Side-chain replacements in an antibody Fv against a helix-turn-helix regulator

The target is a helix-turn-helix transcriptional regulator from Eubacteriales, or one domain of it: MFSKTIFGERIKELRKSHSLTQQDVAAHLHLTRTQVSDMENGKSTTSIERLYMLTLYFDVSADYLLGLSDEPKRR

The starting antibody Fv, numbered sequentially along each chain, is: VH: QVQLKQSDAELVKPGASVKISCKASGYTFTSAAMHWVKQKPEQGLDWIGYILPRLGLIKYNEKFKDKVTLTADKSSSTASMHLNSLTSEDSAVYFCKRSYYNSDYWGQGTTLTVSS VL: DILMTQSHKFMSTSVGDRVSITCKASQDIDDELAWYQQKPGRSPKVLIYSATKRATGVPDRFTGSGSGTDFTLTISNVQSEDLTDYFCQQDYDRPRTFGVGTKLELK

The predicted pose of the binder on its target:
């Protein structure tokens, strides 16, 4: 039961909790701002490689980003 | 509880340099970006830039890139802002801030007075 | 740079009233807007983030609305402690920019 909406909402909240812009995230992931915006709004997903980069960037688990856990800590 | 303790007010002469520090406690210093903001009464607030200590990432507002250098010392949980070649236009209150979920944490502010 | 315009530098109100403070962005910033309150001699405090979401510990009388270019902070049942400065900030693009503020005063 993967949800693009949950995935996008969690990325948006993580970005805002660090006071980062969509451009900041886009630069780190090698994406355009529009691609980050689409991801945050649940219009698209991303590659496994970029999921990995997001876990390191925000220091959160992939399970949290994928909606498999409500616990953000990485293990 | 999260606290950001800034260094004391500074009175300096034009042309000097100054370092304003921000010591963090009550959270993992490396887990979040530390932002810096300048406040002048007539001109309002200007965002200066941020440093994300975990990744060594720094971004500046272009307006300040030649004026300001941001650093972080992970061992002391201290972010610092170095301002060079001071003029009267640099007189302001400077804040460090850190966002955490749906709240902000701000330092108490450091007043810089550049007096000719 | 994205210009954030608060059209009123001063607004007069009375305790118990409802007041709306506006902020206009020079381009579409989606919902990337925060509202701050600042009391004299104090550091700013976030009230609203993501245009509409109330920050932790902020009373229900503070409500944010809008998206795109036009944003509003509404204070219902104004209290005496609310008679201070309010400003908006966009997080859409670097550099992050602020409105110059609106001071809420006693009528």
């Amino acid at each position: 039961m993967f949800s693009k909406t949950i995935f996008g909402e969690r990325i948006k909240e993580l970005r805002k909790s660090h006071s980062l812009t969509q451009q900041d995230v886009a630069a780190h992931l090698h994406l355009t701002r529009t691609q980050v915006s689409d991801m945050e709004n649940g219009k698209s997903t991303t590659s496994i490689e970029r999921l990995y980069m997001l876990t390191l960037y925000f220091d959160v688990s992939a399970d949290y980003l994928l909606g498999l856990s409500d616990e953000p800590k990485r293990r | 509880q999260v606290q950001l303790k800034q260094s004391d007010a500074e009175l300096v002469k034009p042309g000097a340099s100054v370092k304003i520090s921000c010591k963090a406690s009550g959270y993992t210093f490396t887990s979040a970006a530390m932002h810096w903001v300048k406040q002048k009464p007539e001109q309002g607030l200007d965002w200066i830039g941020y440093i994300l200590p975990r990744l060594g990432l720094i971004k500046y507002n272009e307006k300040f890139k030649d004026k300001v250098t941001l650093t972080a010392d992970k061992s002391s949980s201290t972010a610092s802002m170095h301002l060079n070649s001071l003029t009267s236009e640099d007189s302001a209150v400077y804040f460090c801030k850190r966002s955490y979920y749906n709240s902000d944490y701000w330092g108490q502010g450091t007043t810089l007075t550049v007096s000719s | 740079d994205i210009l954030m315009t608060q059209s009123h530098k001063f607004m007069s109100t009375s305790v118990g009233d409802r007041v709306s403070i506006t902020c206009k962005a020079s381009q579409d910033i989606d919902d990337e807007l925060a509202w701050y309150q600042q009391k004299p001699g104090r550091s700013p405090k976030v009230l609203i983030y993501s245009a509409t979401k109330r920050a932790t510990g902020v009373p229900d009388r503070f409500t944010g609305s809008g998206s795109g270019t036009d944003f509003t902070l509404t204070i219902s049942n104004v209290q005496s402690e609310d008679l201070t400065d309010y400003f908006c900030q966009q997080d859409y693009d670097r550099p992050r920019t602020f409105g110059v503020g609106t001071k809420l005063e006693l009528k």

The target site comprises a helical stretch containing K12 to H18, the S19–T21 loop, and nearby residues including D24, R33 and L56 to D59. Antibody residues are identified by chain; the partners they contact belong to the target. All structures and outcomes come from computation, not experiment.

Step 1. Light-chain Y92F alters a CDR-L3 ring resting against R33. The predicted effect on binding, relative to the starting design, is roughly neutral. Phenylalanine keeps the packing, so the hydroxyl appears dispensable here, although hydrogen bonds elsewhere to K16, H18 and S19 disappear. The replacement is not kept.

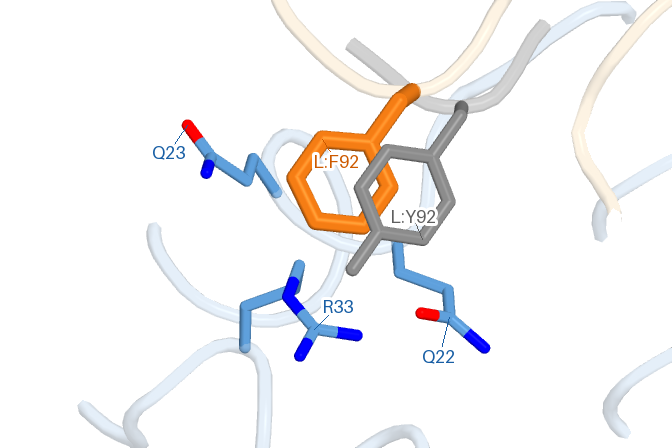
Light-chain Y92F near target Q22, Q23 and R33, with the old side chain gray, the new one orange and target residues blue. Throughout, dashed lines are the polar contacts of just the one model drawn; the description keeps to bonds found in a majority of the models.

Step 2. Heavy-chain R54G/light-chain D31S removes a CDR-H2 arginine that hydrogen-bonds to the L56 and Y57 backbone and packs against D59, plus a CDR-L1 salt bridge to K12. The complex is predicted to be less stable, and the pair is dropped. The model finds no reliable placement for the antibody; either loss, or both, could be responsible.

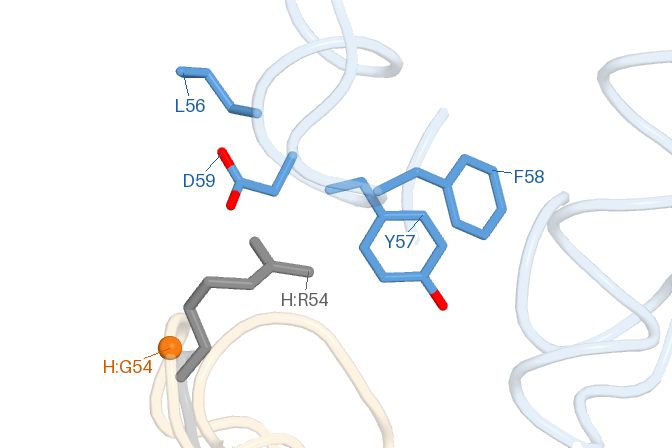
Heavy-chain R54G near target L56, Y57, F58 and D59.

Step 3. Heavy-chain Y50S shortens a CDR-H2 residue that lies against L20 and D24 and hydrogen-bonds to D24. The models read this as a large gain for binding, and it becomes the current lead. The antibody shifts: the serine hydrogen-bonds to S19, while heavy-chain A33 forms a backbone hydrogen bond with S17 and packs against H18 and S19. Removing the ring plausibly lets the antibody settle into a better position.

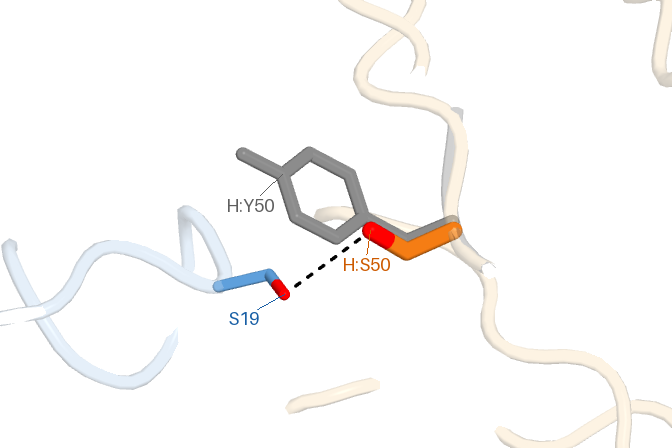
Heavy-chain Y50S near target S19, with the old binder superimposed on the new pose.

Step 4. Heavy-chain Y101F changes a CDR-H3 ring lying against K12 and E13. The predicted binding outlook is neutral, so the current lead stands. Phenylalanine retains only the E13 contact, which suggests that the hydroxyl adds little.

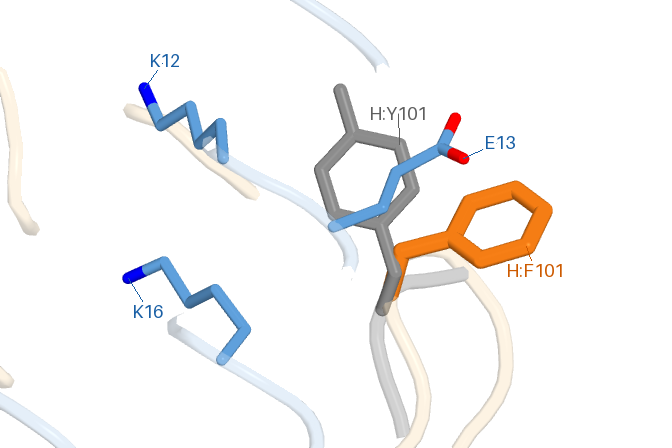
Heavy-chain Y101F near target K12, E13 and K16.

Step 5. Heavy-chain Y100F affects a CDR-H3 residue that only grazes S17. Modelled engagement with the target remains steady, and the replacement is set aside. Phenylalanine makes the same marginal contact, so there is probably little to lose.

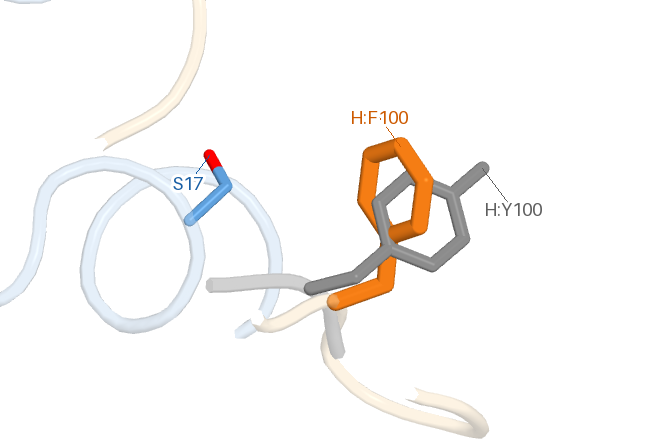
Heavy-chain Y100F near target S17.

Step 6. Heavy-chain Y101E/light-chain D93R replaces the ring against K12 and E13 and reverses the charge of a CDR-L3 residue brushing T21. The predicted effect is unfavorable for binding, and neither is kept. Both new residues keep the old partners. Light-chain D30 gains a salt bridge to R33, but light-chain Y92 loses its backbone hydrogen bond there, and heavy-chain R54 leaves F58. Glutamate beside target E13 may be repulsive, though the two replacements cannot be separated.

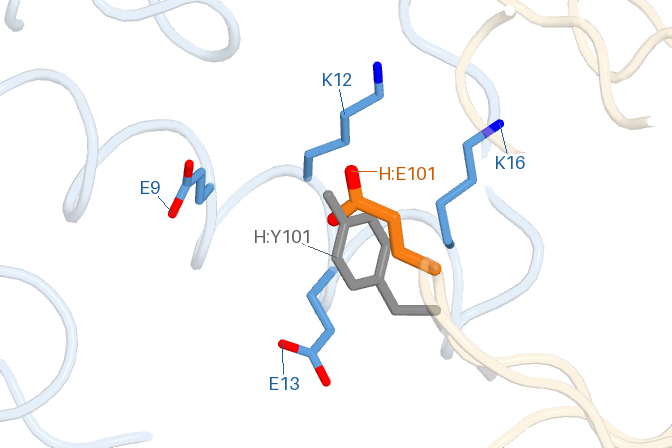
Heavy-chain Y101E near target E9, K12, E13 and K16.

Step 7. Heavy-chain R54Y/L55I changes neighboring CDR-H2 residues. The arginine hydrogen-bonds to H18 and the Y57 backbone and packs against F58 and D59; the leucine skims Y57. The modelled complex is less stable, so the current lead stays. Tyrosine touches only D59, and isoleucine has no lasting contact. Losing arginine's multiple hydrogen-bond donors is a plausible cause, but it is not isolated.

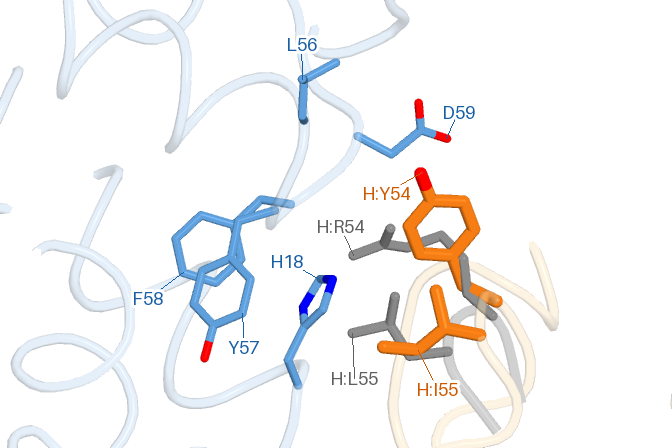
Heavy-chain R54Y/L55I near target H18 and L56 to D59.

Step 8. Light-chain R94Y/R96F exchanges two CDR-L3 arginines, the first salt-bridged to D24 and the second hydrogen-bonded to S19. This is a predicted gain for binding, and the pair joins the current lead. Both rings pack against T21, and the tyrosine also lies against D24 and hydrogen-bonds to it and the S19 backbone. Heavy-chain L55 now packs against Y57, while heavy-chain S50 loses its bond to S19. The rings probably cover the loop better while retaining a polar link to D24; their individual contributions are unknown.

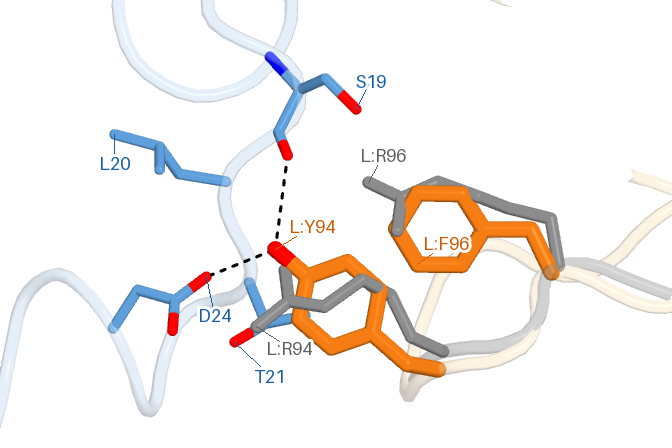
Light-chain R94Y/R96F near target S19, L20, T21 and D24.

Step 9. Heavy-chain L55A/light-chain S50N trims the leucine against Y57 and enlarges a CDR-L2 serine at the fringe of K12. The computed binding outlook is neutral, and the pair is not adopted. Alanine loses Y57, and asparagine only brushes K12 and K16. Either these contacts matter little or gains elsewhere compensate, including heavy-chain S50 bonding again to S19.

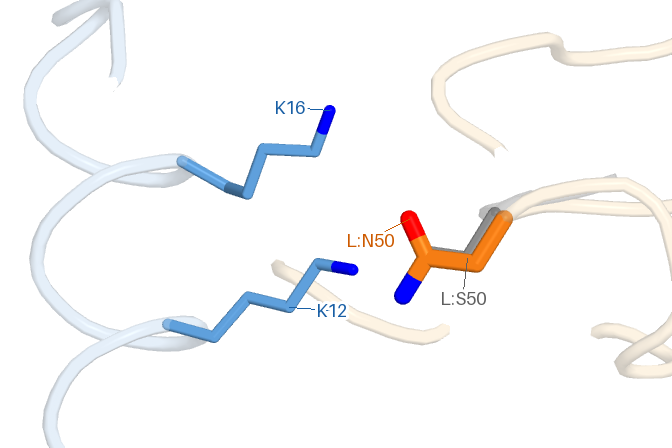
Light-chain S50N near target K12 and K16.

Step 10. Heavy-chain A32N/light-chain E32W changes a CDR-H1 alanine grazing S17 and a CDR-L1 glutamate that bridges R15 and K16, despite lying near the like-charged E40. Predicted engagement fades sharply, and the pair is discarded. Asparagine remains marginal. Tryptophan packs against K12, R15, K16 and Q22 but cannot form salt bridges, and light-chain D31 also loses its bridge to K12. The likeliest reading is that packing cannot replace charge pairing on this basic patch, although the asparagine may contribute.

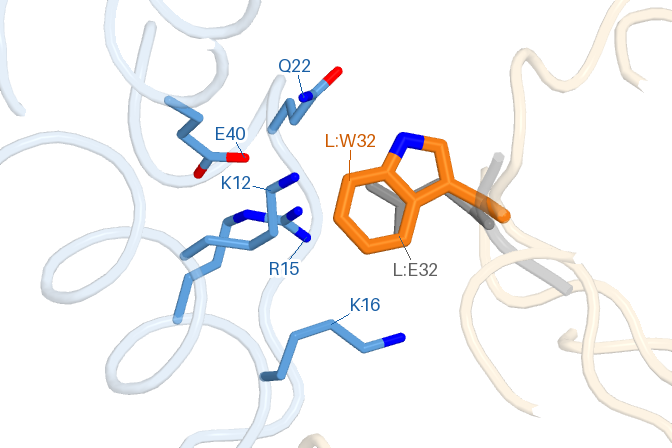
Light-chain E32W near target K12, R15, K16, Q22 and E40.

Step 11. Heavy-chain S99G removes a CDR-H3 side chain in faint contact with K16 and S17. The computed effect is neutral for binding, and serine stays. Glycine is similarly placed, and heavy-chain S50 regains its S19 bond, so the lost side chain appears to do little.

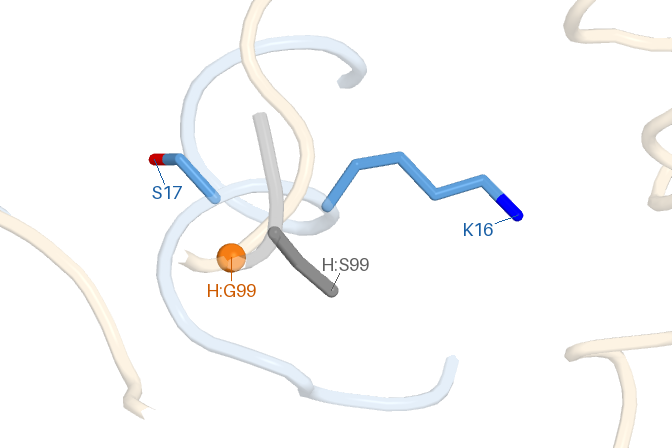
Heavy-chain S99G near target K16 and S17.

Step 12. Heavy-chain S31D/light-chain D93S adds a CDR-H1 charge at the edge of S17 and H18 and removes one near T21. The complex is predicted to be about equally stable, leaving the current lead unchanged. Heavy-chain S99 gains packing against S17, but both replaced positions remain peripheral, which probably explains their tolerance.

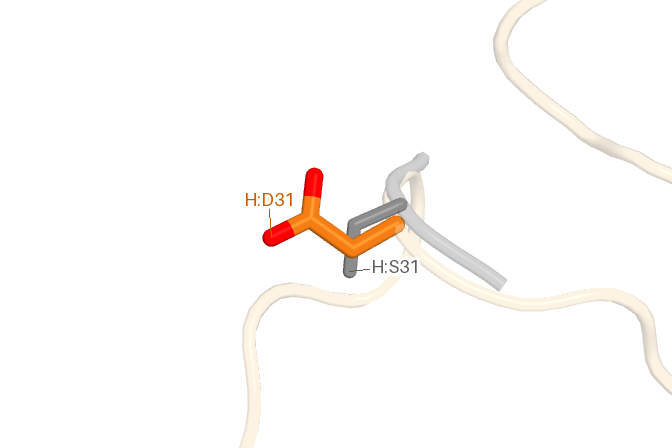
Close-up of heavy-chain S31D, with no target residue near enough to be drawn.

Step 13. Heavy-chain K59Q neutralizes a CDR-H2 lysine salt-bridged to D24. Predicted binding is essentially unaffected, and lysine is retained. Glutamine makes no persistent contact, so the bridge seems to contribute little, perhaps because light-chain Y94 already engages D24.

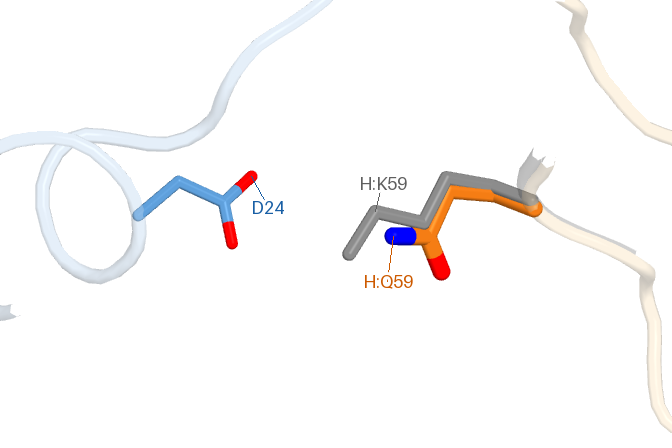
Heavy-chain K59Q near target D24.

Step 14. Heavy-chain S50Y restores the original tyrosine where serine now makes only slight contact with S19. The predicted binding outlook is positive, and this becomes the current lead. The ring packs against S19 and hydrogen-bonds to its backbone, rather than returning to L20 and D24. Heavy-chain Y100 packs against S17, while heavy-chain A33 loses its step 3 contacts. Since removing this same tyrosine helps in step 3, its value appears to depend on context: the new CDR-L3 rings may allow it a better fit.

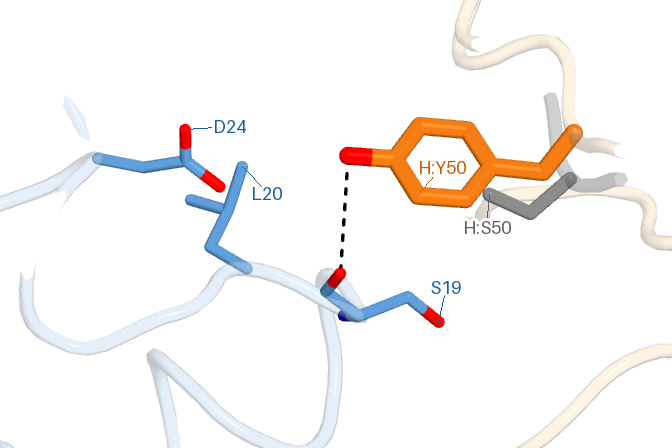
Heavy-chain S50Y near target S19, L20 and D24.

Step 15. Heavy-chain Y100R replaces the ring now resting against S17. Modelled engagement holds steady, and the replacement is not kept. Arginine only grazes S17; together with step 5, this suggests a permissive position.

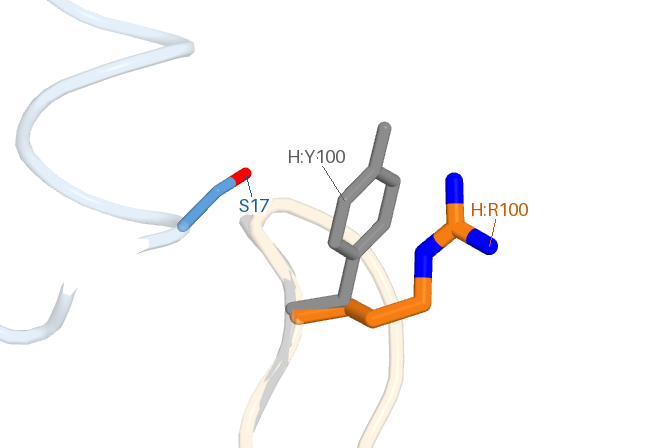
Heavy-chain Y100R near target S17.

Step 16. Light-chain S50V/Y92L changes a serine skimming K12 and K16 and a tyrosine that packs against R33 and forms side-chain and backbone hydrogen bonds with it. The predicted effect is neutral for binding, and the current lead stands. Valine stays marginal, while leucine loses R33 and merely brushes T21. The contacts do not explain why this loss costs so little.

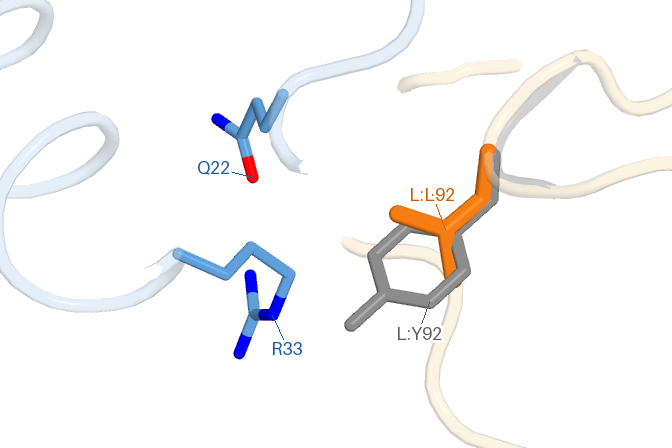
Light-chain Y92L near target Q22 and R33.

The best design overall is that of step 14: VH: QVQLKQSDAELVKPGASVKISCKASGYTFTSAAMHWVKQKPEQGLDWIGYILPRLGLIKYNEKFKDKVTLTADKSSSTASMHLNSLTSEDSAVYFCKRSYYNSDYWGQGTTLTVSS VL: DILMTQSHKFMSTSVGDRVSITCKASQDIDDELAWYQQKPGRSPKVLIYSATKRATGVPDRFTGSGSGTDFTLTISNVQSEDLTDYFCQQDYDYPFTFGVGTKLELK

It differs from the start only by light-chain R94Y/R96F, yet its predicted binding is far better and its interface is modelled with confidence.

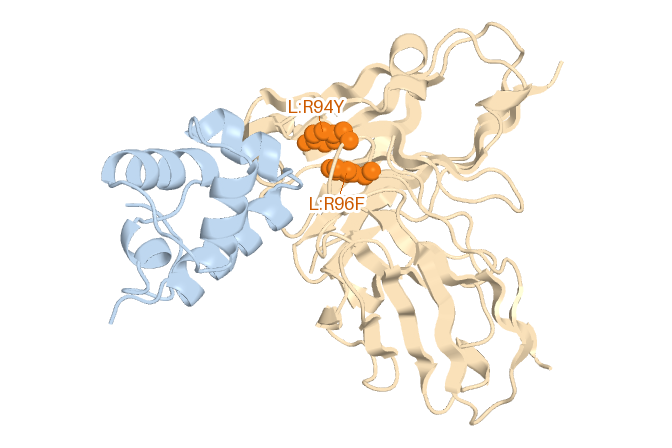
The final complex, with the target pale blue, the binder pale orange and side chains that differ from the start as orange spheres.

The predictions favor aromatic cover over the target's S19–T21 loop: light-chain Y94 and F96 against T21, with the tyrosine hydroxyl bonded to D24. With that pair present, they prefer tyrosine at heavy-chain 50, against S19; with the original arginines, they prefer serine. They also favor acidic side chains facing K12, R15 and K16, supplied by light-chain D31, E32 and D91, and the long hydrogen-bond donor heavy-chain R54, reaching H18 and the L56–Y57 backbone.

Heavy-chain 31, 55, 59, 99 and 100 and light-chain 50 and 92 appear tolerant of the neutral replacements described. The changes to avoid are removing heavy-chain R54, stripping the CDR-L1 acids, especially trading light-chain E32 for a bulky ring, and combining an acid at heavy-chain 101 with arginine at light-chain 93. Each of these cautions rests on paired replacements, so no single position's share is established.